The surface this nanobody covered on dihydroneopterin triphosphate diphosphatase was a patch of loops bordered by strands and helices, mixing aromatic side chains with polar and charged ones. All structures and outcomes here were computed, and none came from a binding experiment.

Target sequence: MPKPPKIPQSVLVIIHTPALDVLLLERADHAAFWQSVTGSKDRLDEPLADTAVREVGEETGIMIGGALVPRSALFDWQYSIDYEIYPEFRYRYEAGVLYNTEHWFSLQVPERIDVSLAPREHTAYMWLPYEEAASRCFSSSNADAILQLPRRLAARPIDPQSGQLAGERGQ

Starting nanobody: QVQLQESGGGLVQAGGSLRLSCKASGITDSIGATTWYRQAPGKERELVALILSTGFTKTVDSVKGRFTISRDNVQNTVYLEMNNLKPEDTAVYYCNAHDSRQDPDYWGQGTQVTVSS

Here is the predicted structure of the unmutated complex.
């Protein structure tokens, strides 16, 4: 029985502290290849924010919507990149699909927390200041996203309840 | 498709130097990492050094201070400069390029480095 086709809508989630330390995960299939959380929708109607919550939970064990990391800590940059799917990988998608769209988010956590990895996907993690983290990414678009973090956070709407950046509600 | 061609291997006396080249051709725009591996007879292939598209480099402890990896983006060539060579550096050296967005990697055919005492 065939697997359902991959959905060509994915997320990239830059996980960071208020001090702009960034979480990187080492790929299980390639030692020394470091990246942020990424993954595709599971269903065509899945909201992208739900994809981000699910992928973060699966890859890091971080529970968005819990006491430590509220749902408001997830920031949708409302920005995406497109890339052409290489012909040798188009079999993973429905016929006629040529491009994937990757949507960028950040997630603020209160400090450099410990994570629970999915060992078939990632074998190690580390926290680095954001410029150093960008230099360690094997993907140039992941690195570019990390470098944009200060600018993206500066443009973030202020939470009207607290007068602080969205993502902090007194927890 | 990416094609990799290693060059620069050969026979050298202990204490000598060689520079290996890995020239990439074809569709090279999305290469995220280029890695040098080596394999001595009867041993498993081991990572020696890597360079990321961001410019970050890593070398393994056994060659740290002696080997340097670098990239010429105009020529699409990654170099491994090997100094103070030792007989234990004798191996076939392989270049590997890995795509930054999708899964495939590509291997060169290898170049022999032989270090005589």
């Amino acid at each position: 029985m065939p697997k359902p086709p991959k959905i060509p809508q994915s997320v990239l989630v830059i996980i960071h502290t208020p001090a702009l330390d960034v979480l990187l995960l080492e790929r299980a299939d390639h030692a020394a290849f470091w990246q942020s959380v990424t993954g595709s929708k599971d269903r065509l109607d899945e909201p992208l924010a739900d994809t981000a919550v699910r992928e973060v939970g699966e890859e890091t064990g971080i529970m968005i919507g819990g006491a430590l990391v509220p749902r408001s800590a997830l920031f949708d940059w409302q920005y995406s990149i497109d890339y052409e799917i290489y012909p040798e990988f188009r079999y993973r998608y429905e016929a006629g699909v040529l491009y994937n769209t990757e949507h960028w988010f950040s997630l603020q956590v209160p400090e450099r927390i410990d994570v629970s990895l999915a060992p078939r996907e990632h074998t190690a993690y580390m926290w680095l200041p954001y410029e150093e983290a960008a230099s360690r990414c094997f993907s140039s678009s992941n690195a570019d996203a990390i470098l944009q973090l200060p600018r993206r956070l500066a443009a973030r709407p202020i939470d009207p309840q607290s007068g602080q950046l969205a993502g902090e509600r007194g927890q | 498709q990416v094609q990799l061609q290693e060059s620069g291997g050969g026979l050298v006396q202990a204490g000598g130097s060689l520079r290996l080249s890995c020239k990439a051709s074809g569709i090279t725009d999305s290469i995220g990492a280029t890695t040098w591996y080596r394999q001595a007879p009867g041993k498993e292939r081991e990572l020696v050094a890597l360079i990321l598209s961001t410019g970050f480099t890593k070398t393994v402890d056994s060659v740290k201070g002696r080997f340097t990896i670098s990239r010429d983006n105009v020529q699409n060539t990654v170099y491994l400069e090997m100094n103070n060579l030792k007989p234990e550096d004798t191996a076939v050296y392989y270049c590997n390029a890995h795509d930054s967005r999708q899964d495939p990697d590509y291997w060169g055919q290898g170049t022999q480095v032989t270090v005589s005492s």

Residues are numbered sequentially along each chain, without an antibody numbering scheme. Every swap was made in the nanobody, on the best design so far.

## Variant 1: D103W

D103W in CDR3 was predicted to be damaging. The aspartate had formed a salt bridge with target R27, while also lying near the like-charged target D29. Tryptophan gave no reliable binding pose, suggesting that the salt bridge mattered more than any repulsion, or that the indole did not fit.

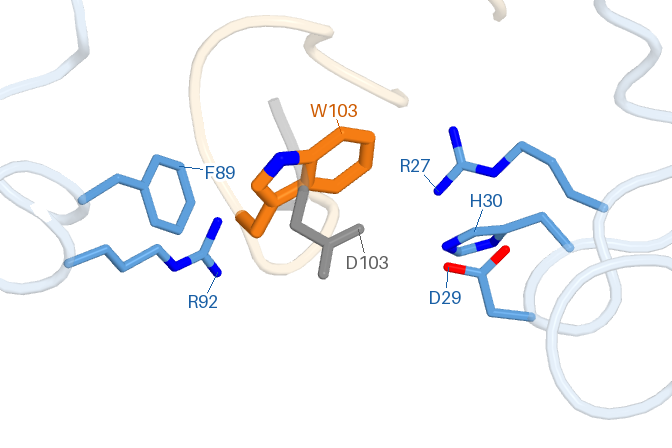
D103W overlaid on the earlier pose near target R27 and D29, with the old side chain gray, the new one orange and target residues blue. Dashes in these pictures mark polar contacts in a single prediction; a bond that most other predictions lack is treated as absent in the text.

## Variant 2: L52Y

Computed binding went down with L52Y in CDR2. Leucine had rested against target R136 and F138, and with tyrosine the complex could not be modelled with confidence. A rigid ring may have been a poor match for the space leucine filled.

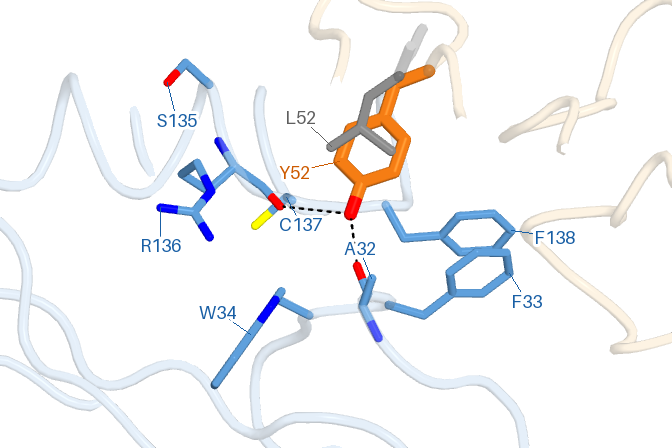
L52Y beside target R136 and F138.

## Variant 3: S53F

S53F, also in CDR2, greatly improved the modelled interface. Serine had only grazed target F138 and S140, whereas phenylalanine lay against F138, S139 and S140. The ring probably covered surface that serine was too small to reach. This became the best design so far.

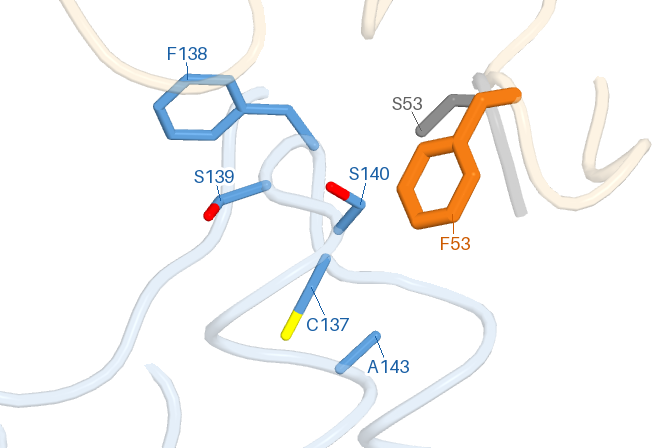
S53F with target F138, S139 and S140.

## Variant 4: H98F

The CDR3 swap H98F was far inferior by the score. Histidine had hydrogen-bonded to target H30 and nestled against H30, F33 and F138. Phenylalanine kept those neighbours and added target R27, but could not make the hydrogen bond. Other contacts shifted too, with nanobody S100 losing a backbone hydrogen bond to target S139. The added nonpolar contact apparently did not make up for the disturbance.

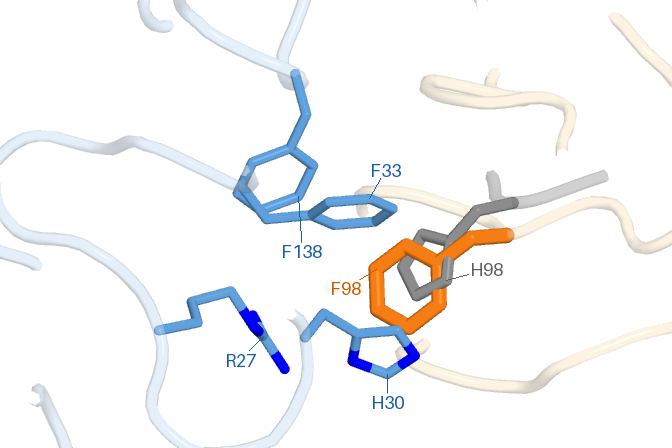
H98F among target R27, H30, F33 and F138.

## Variant 5: F53M

F53M was expected to reduce affinity sharply. In place of the ring's contacts with target F138, S139 and S140, methionine left no dependable pose. A flexible hydrophobic chain seemed unable to stand in for a flat aromatic face.

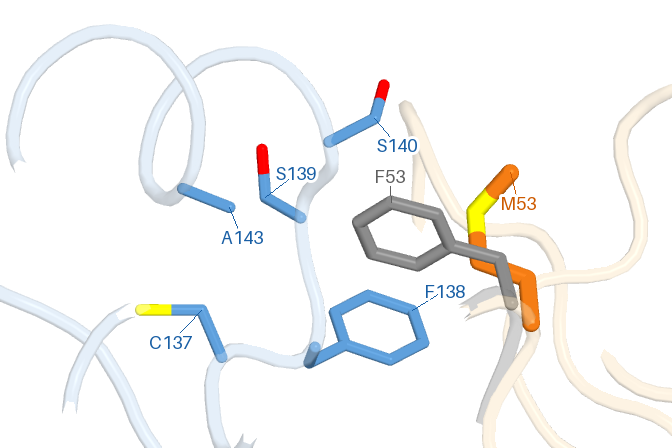
F53M next to target F138, S139 and S140.

## Variant 6: S30K

S30K in CDR1 was predicted to be tolerated, with no real gain. Serine's hydrogen bond to target Y86 gave way to a glancing contact from lysine, so that bond probably contributed little. Serine was retained.

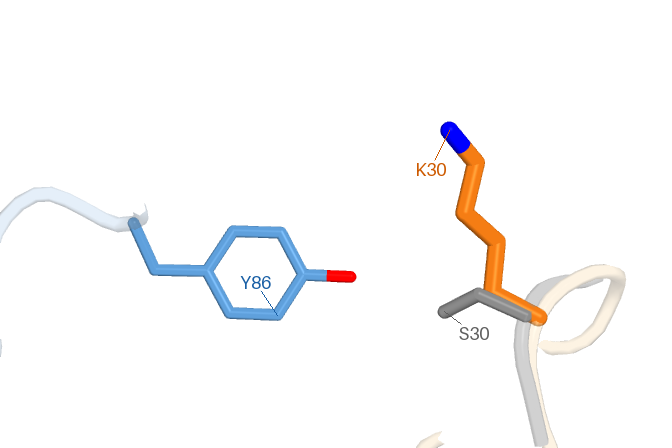
S30K near target Y86.

## Variant 7: L52G

The modelled interface deteriorated badly with L52G. Glycine removed the side chain that had met target R136 and F138, and no trustworthy pose emerged. Together with the tyrosine result, this suggested that the site needed filling by something of leucine's size and shape.

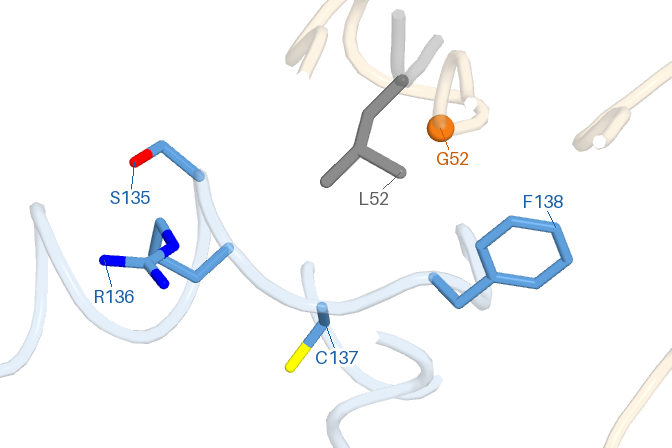
L52G with target R136 and F138.

## Variant 8: L50R

With L50R in CDR2, computed binding fell steeply. Leucine had just brushed target A31 and A32, while arginine hydrogen-bonded to the A31 backbone and leaned on target F33. Nanobody F53 and S100 gained contacts, although S100 again lost its backbone hydrogen bond to target S139. These changes did not clearly explain so large a drop, but partly burying a charge may have been costly.

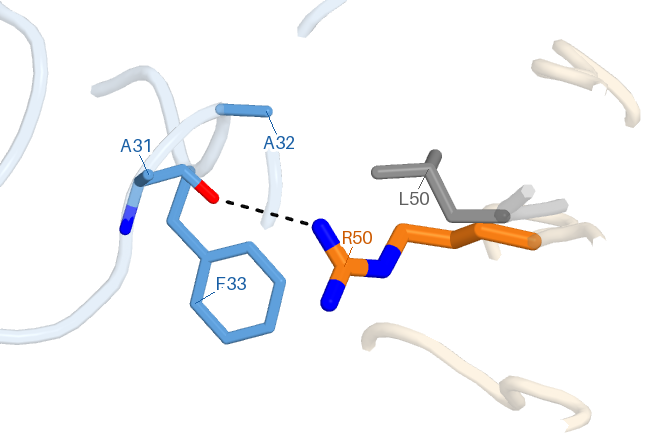
L50R beside target A31, A32 and F33.

## Variant 9: F53L

F53L was predicted to be very damaging. As with methionine, the fit against target F138, S139 and S140 gave way to an uncertain pose. Serine, methionine and leucine had all fallen well short of phenylalanine, which pointed to the ring's shape and area mattering more than hydrophobicity alone.

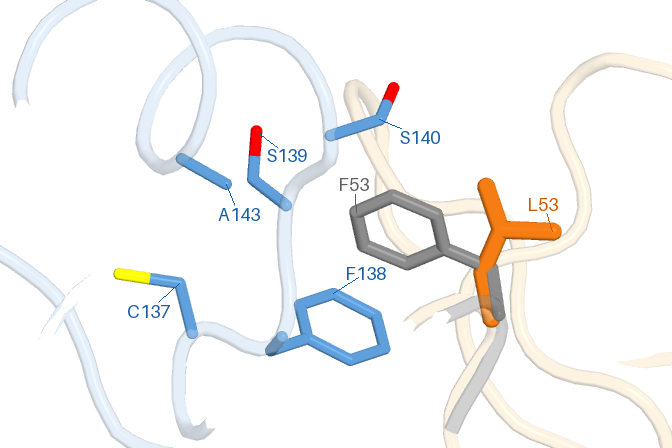
F53L next to target F138, S139 and S140.

## Variant 10: P104H

P104H in CDR3 was expected to enhance affinity substantially. Proline had contacted target Y86 and F89, while histidine kept only F89. Elsewhere, nanobody L50, S100 and D105 gained contact with target A32, F138 and H30, respectively. Nanobody H98 let go of target H30, and nanobody D99 lost its hold on Y86, including a hydrogen bond.

The local contacts alone did not account for the gain. Removing proline's backbone constraint may have let CDR3 settle more favourably. This variant, carrying S53F/P104H, became the best design so far.

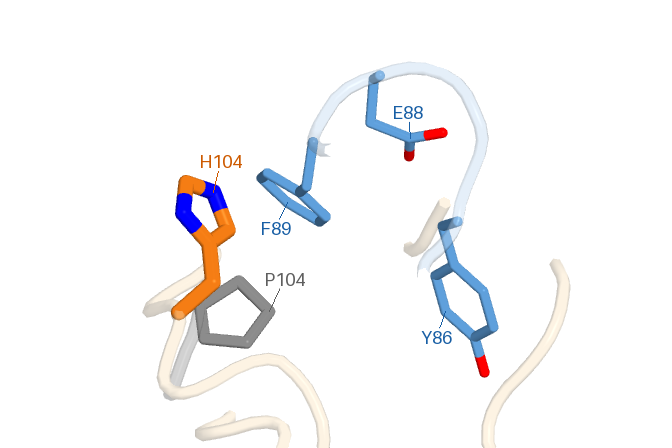
P104H with target Y86, E88 and F89.

## Variant 11: S30A

S30A left computed binding essentially unchanged. By now serine only skimmed target Y86, and alanine made no consistent target contact. There was apparently little to lose, and the swap was not carried forward.

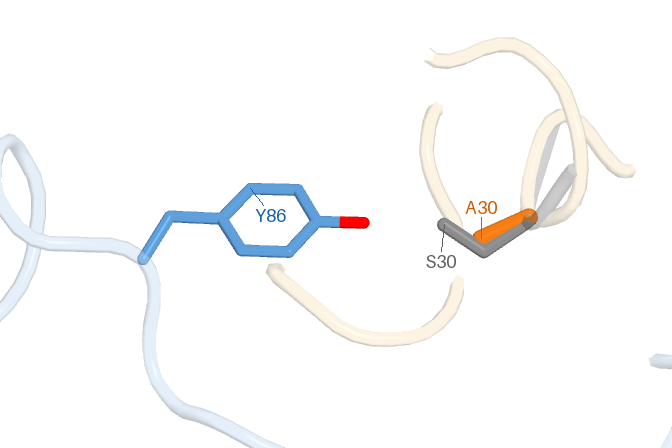
S30A near target Y86.

## Variant 12: R101I

R101I in CDR3 was about equal by the score. Both side chains lay against target Y83, which suggested that the contact did not depend on arginine's charge. Arginine stayed.

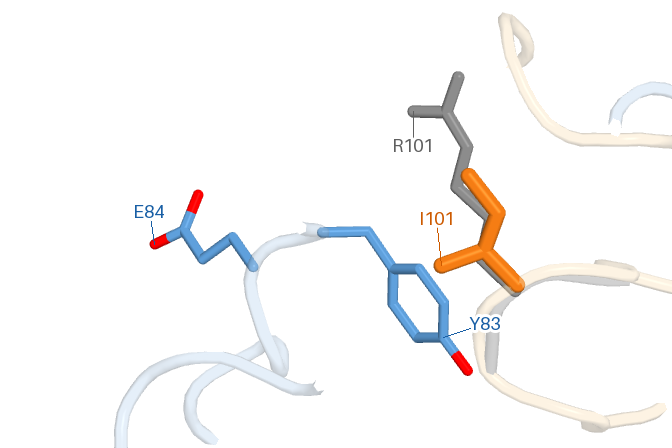
R101I beside target Y83 and E84.

## Variant 13: D105R

D105R in CDR3 made the modelled interface much worse. Aspartate had hydrogen-bonded to target H30, and arginine still touched that residue but lost the bond. Nanobody L50 and K58 both came away from target A32, and nanobody D103 ended up close to the like-charged target D29. A short hydrogen-bond acceptor probably helped seat this edge in a way that a long, positive side chain could not.

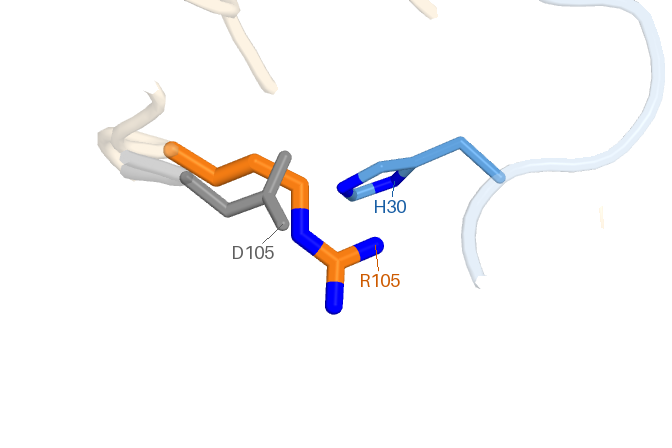
D105R with target H30.

## Variant 14: S30T

The modelled interface held steady with S30T. Threonine, like serine, made only marginal contact with target Y86, and it was not adopted. Three different replacements had now made little difference, as would be expected for a peripheral position.

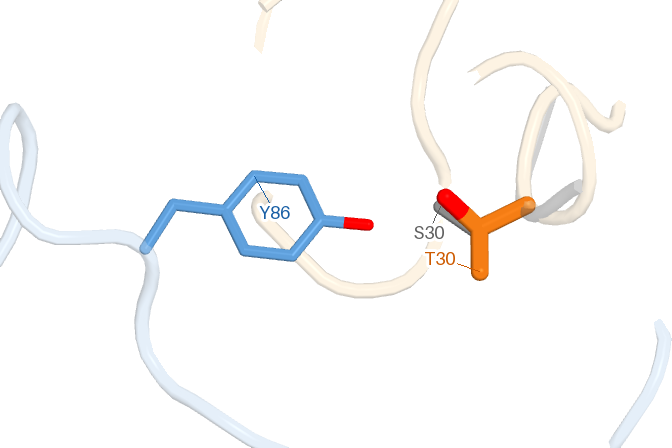
S30T near target Y86.

## Variant 15: R101A

R101A was predicted to be neutral and was not kept. Even alanine preserved the contact with target Y83, so the part of the residue nearest the backbone probably supplied what was needed.

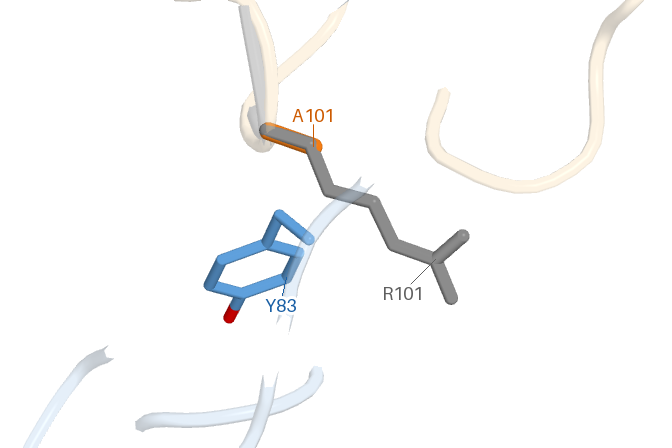
R101A beside target Y83.

## Variant 16: S100P

Computed binding hardly moved with S100P in CDR3. Proline sat against target F138 and S139 just as serine had, implying that the hydroxyl was dispensable and that the loop could accept a ring here. Serine remained in place.

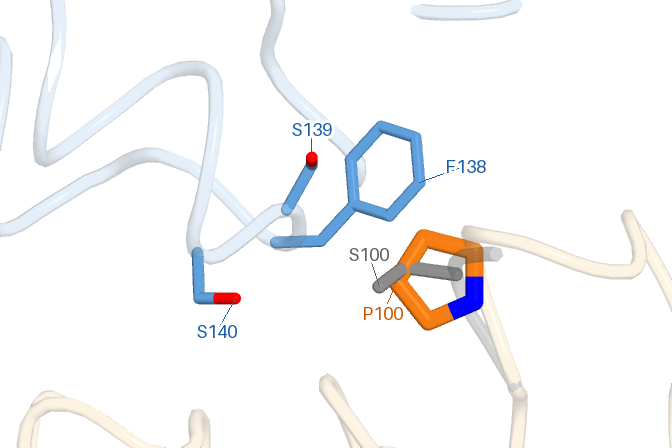
S100P with target F138, S139 and S140.

## Variant 17: H98W

H98W was expected to reduce affinity by a wide margin. Tryptophan kept histidine's contacts with target F33 and F138 and also reached target H30. However, nanobody D105 lost its hydrogen bond to H30, and nanobody L50 and K58 lost touch with target A32. Both larger aromatics tried here had added a contact while disrupting others, so crowding was a plausible common cause.

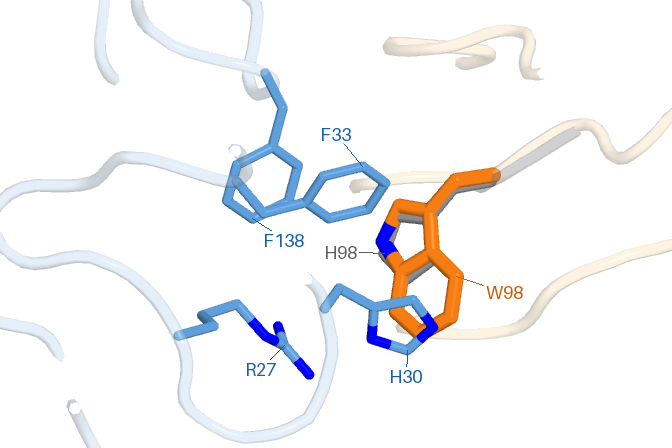
H98W among target R27, H30, F33 and F138.

## The final design

The best design overall was variant 10, with S53F/P104H. It was far superior to the starting nanobody by the score, and its interface was predicted with confidence.

Final nanobody: QVQLQESGGGLVQAGGSLRLSCKASGITDSIGATTWYRQAPGKERELVALILFTGFTKTVDSVKGRFTISRDNVQNTVYLEMNNLKPEDTAVYYCNAHDSRQDHDYWGQGTQVTVSS

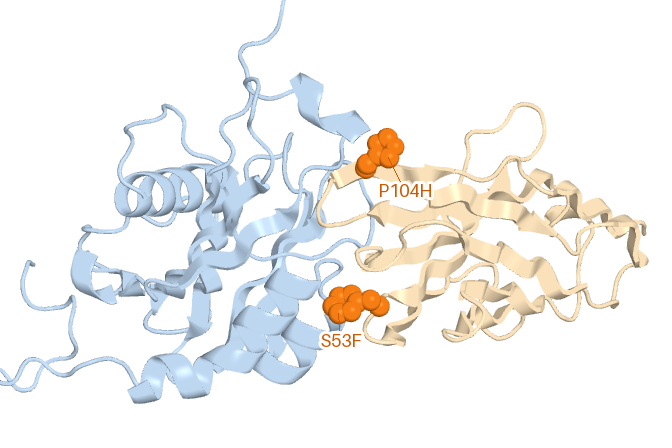
The final complex, with the target pale blue, the nanobody pale orange and the S53F/P104H side chains as orange spheres.

## What this target wanted from a binder

The predictions favoured close shape matching around target F138, with phenylalanine at nanobody position 53 covering F138 through S140, leucine at 52 against R136 and F138, and a compact histidine at 98 against F33 and F138. Near target F89, they preferred histidine to proline at nanobody position 104.

They also favoured two short acidic residues in CDR3: D103 paired with target R27, and D105 hydrogen-bonded to target H30. Nanobody T54 and Q102 made hydrogen bonds to the target backbone, at S135 and at E84 and Y86 respectively, but neither was varied, so their importance was untested.

Nanobody positions 30, 100 and 101 accepted every swap tried, without predicted benefit. The changes to avoid, going by the models, were aliphatic replacements at 53, glycine or tyrosine at 52, larger rings at 98, tryptophan at 103, and arginine at 50 or 105. Extra contacts from one side chain were a poor guide when they came at the expense of hydrogen bonds nearby.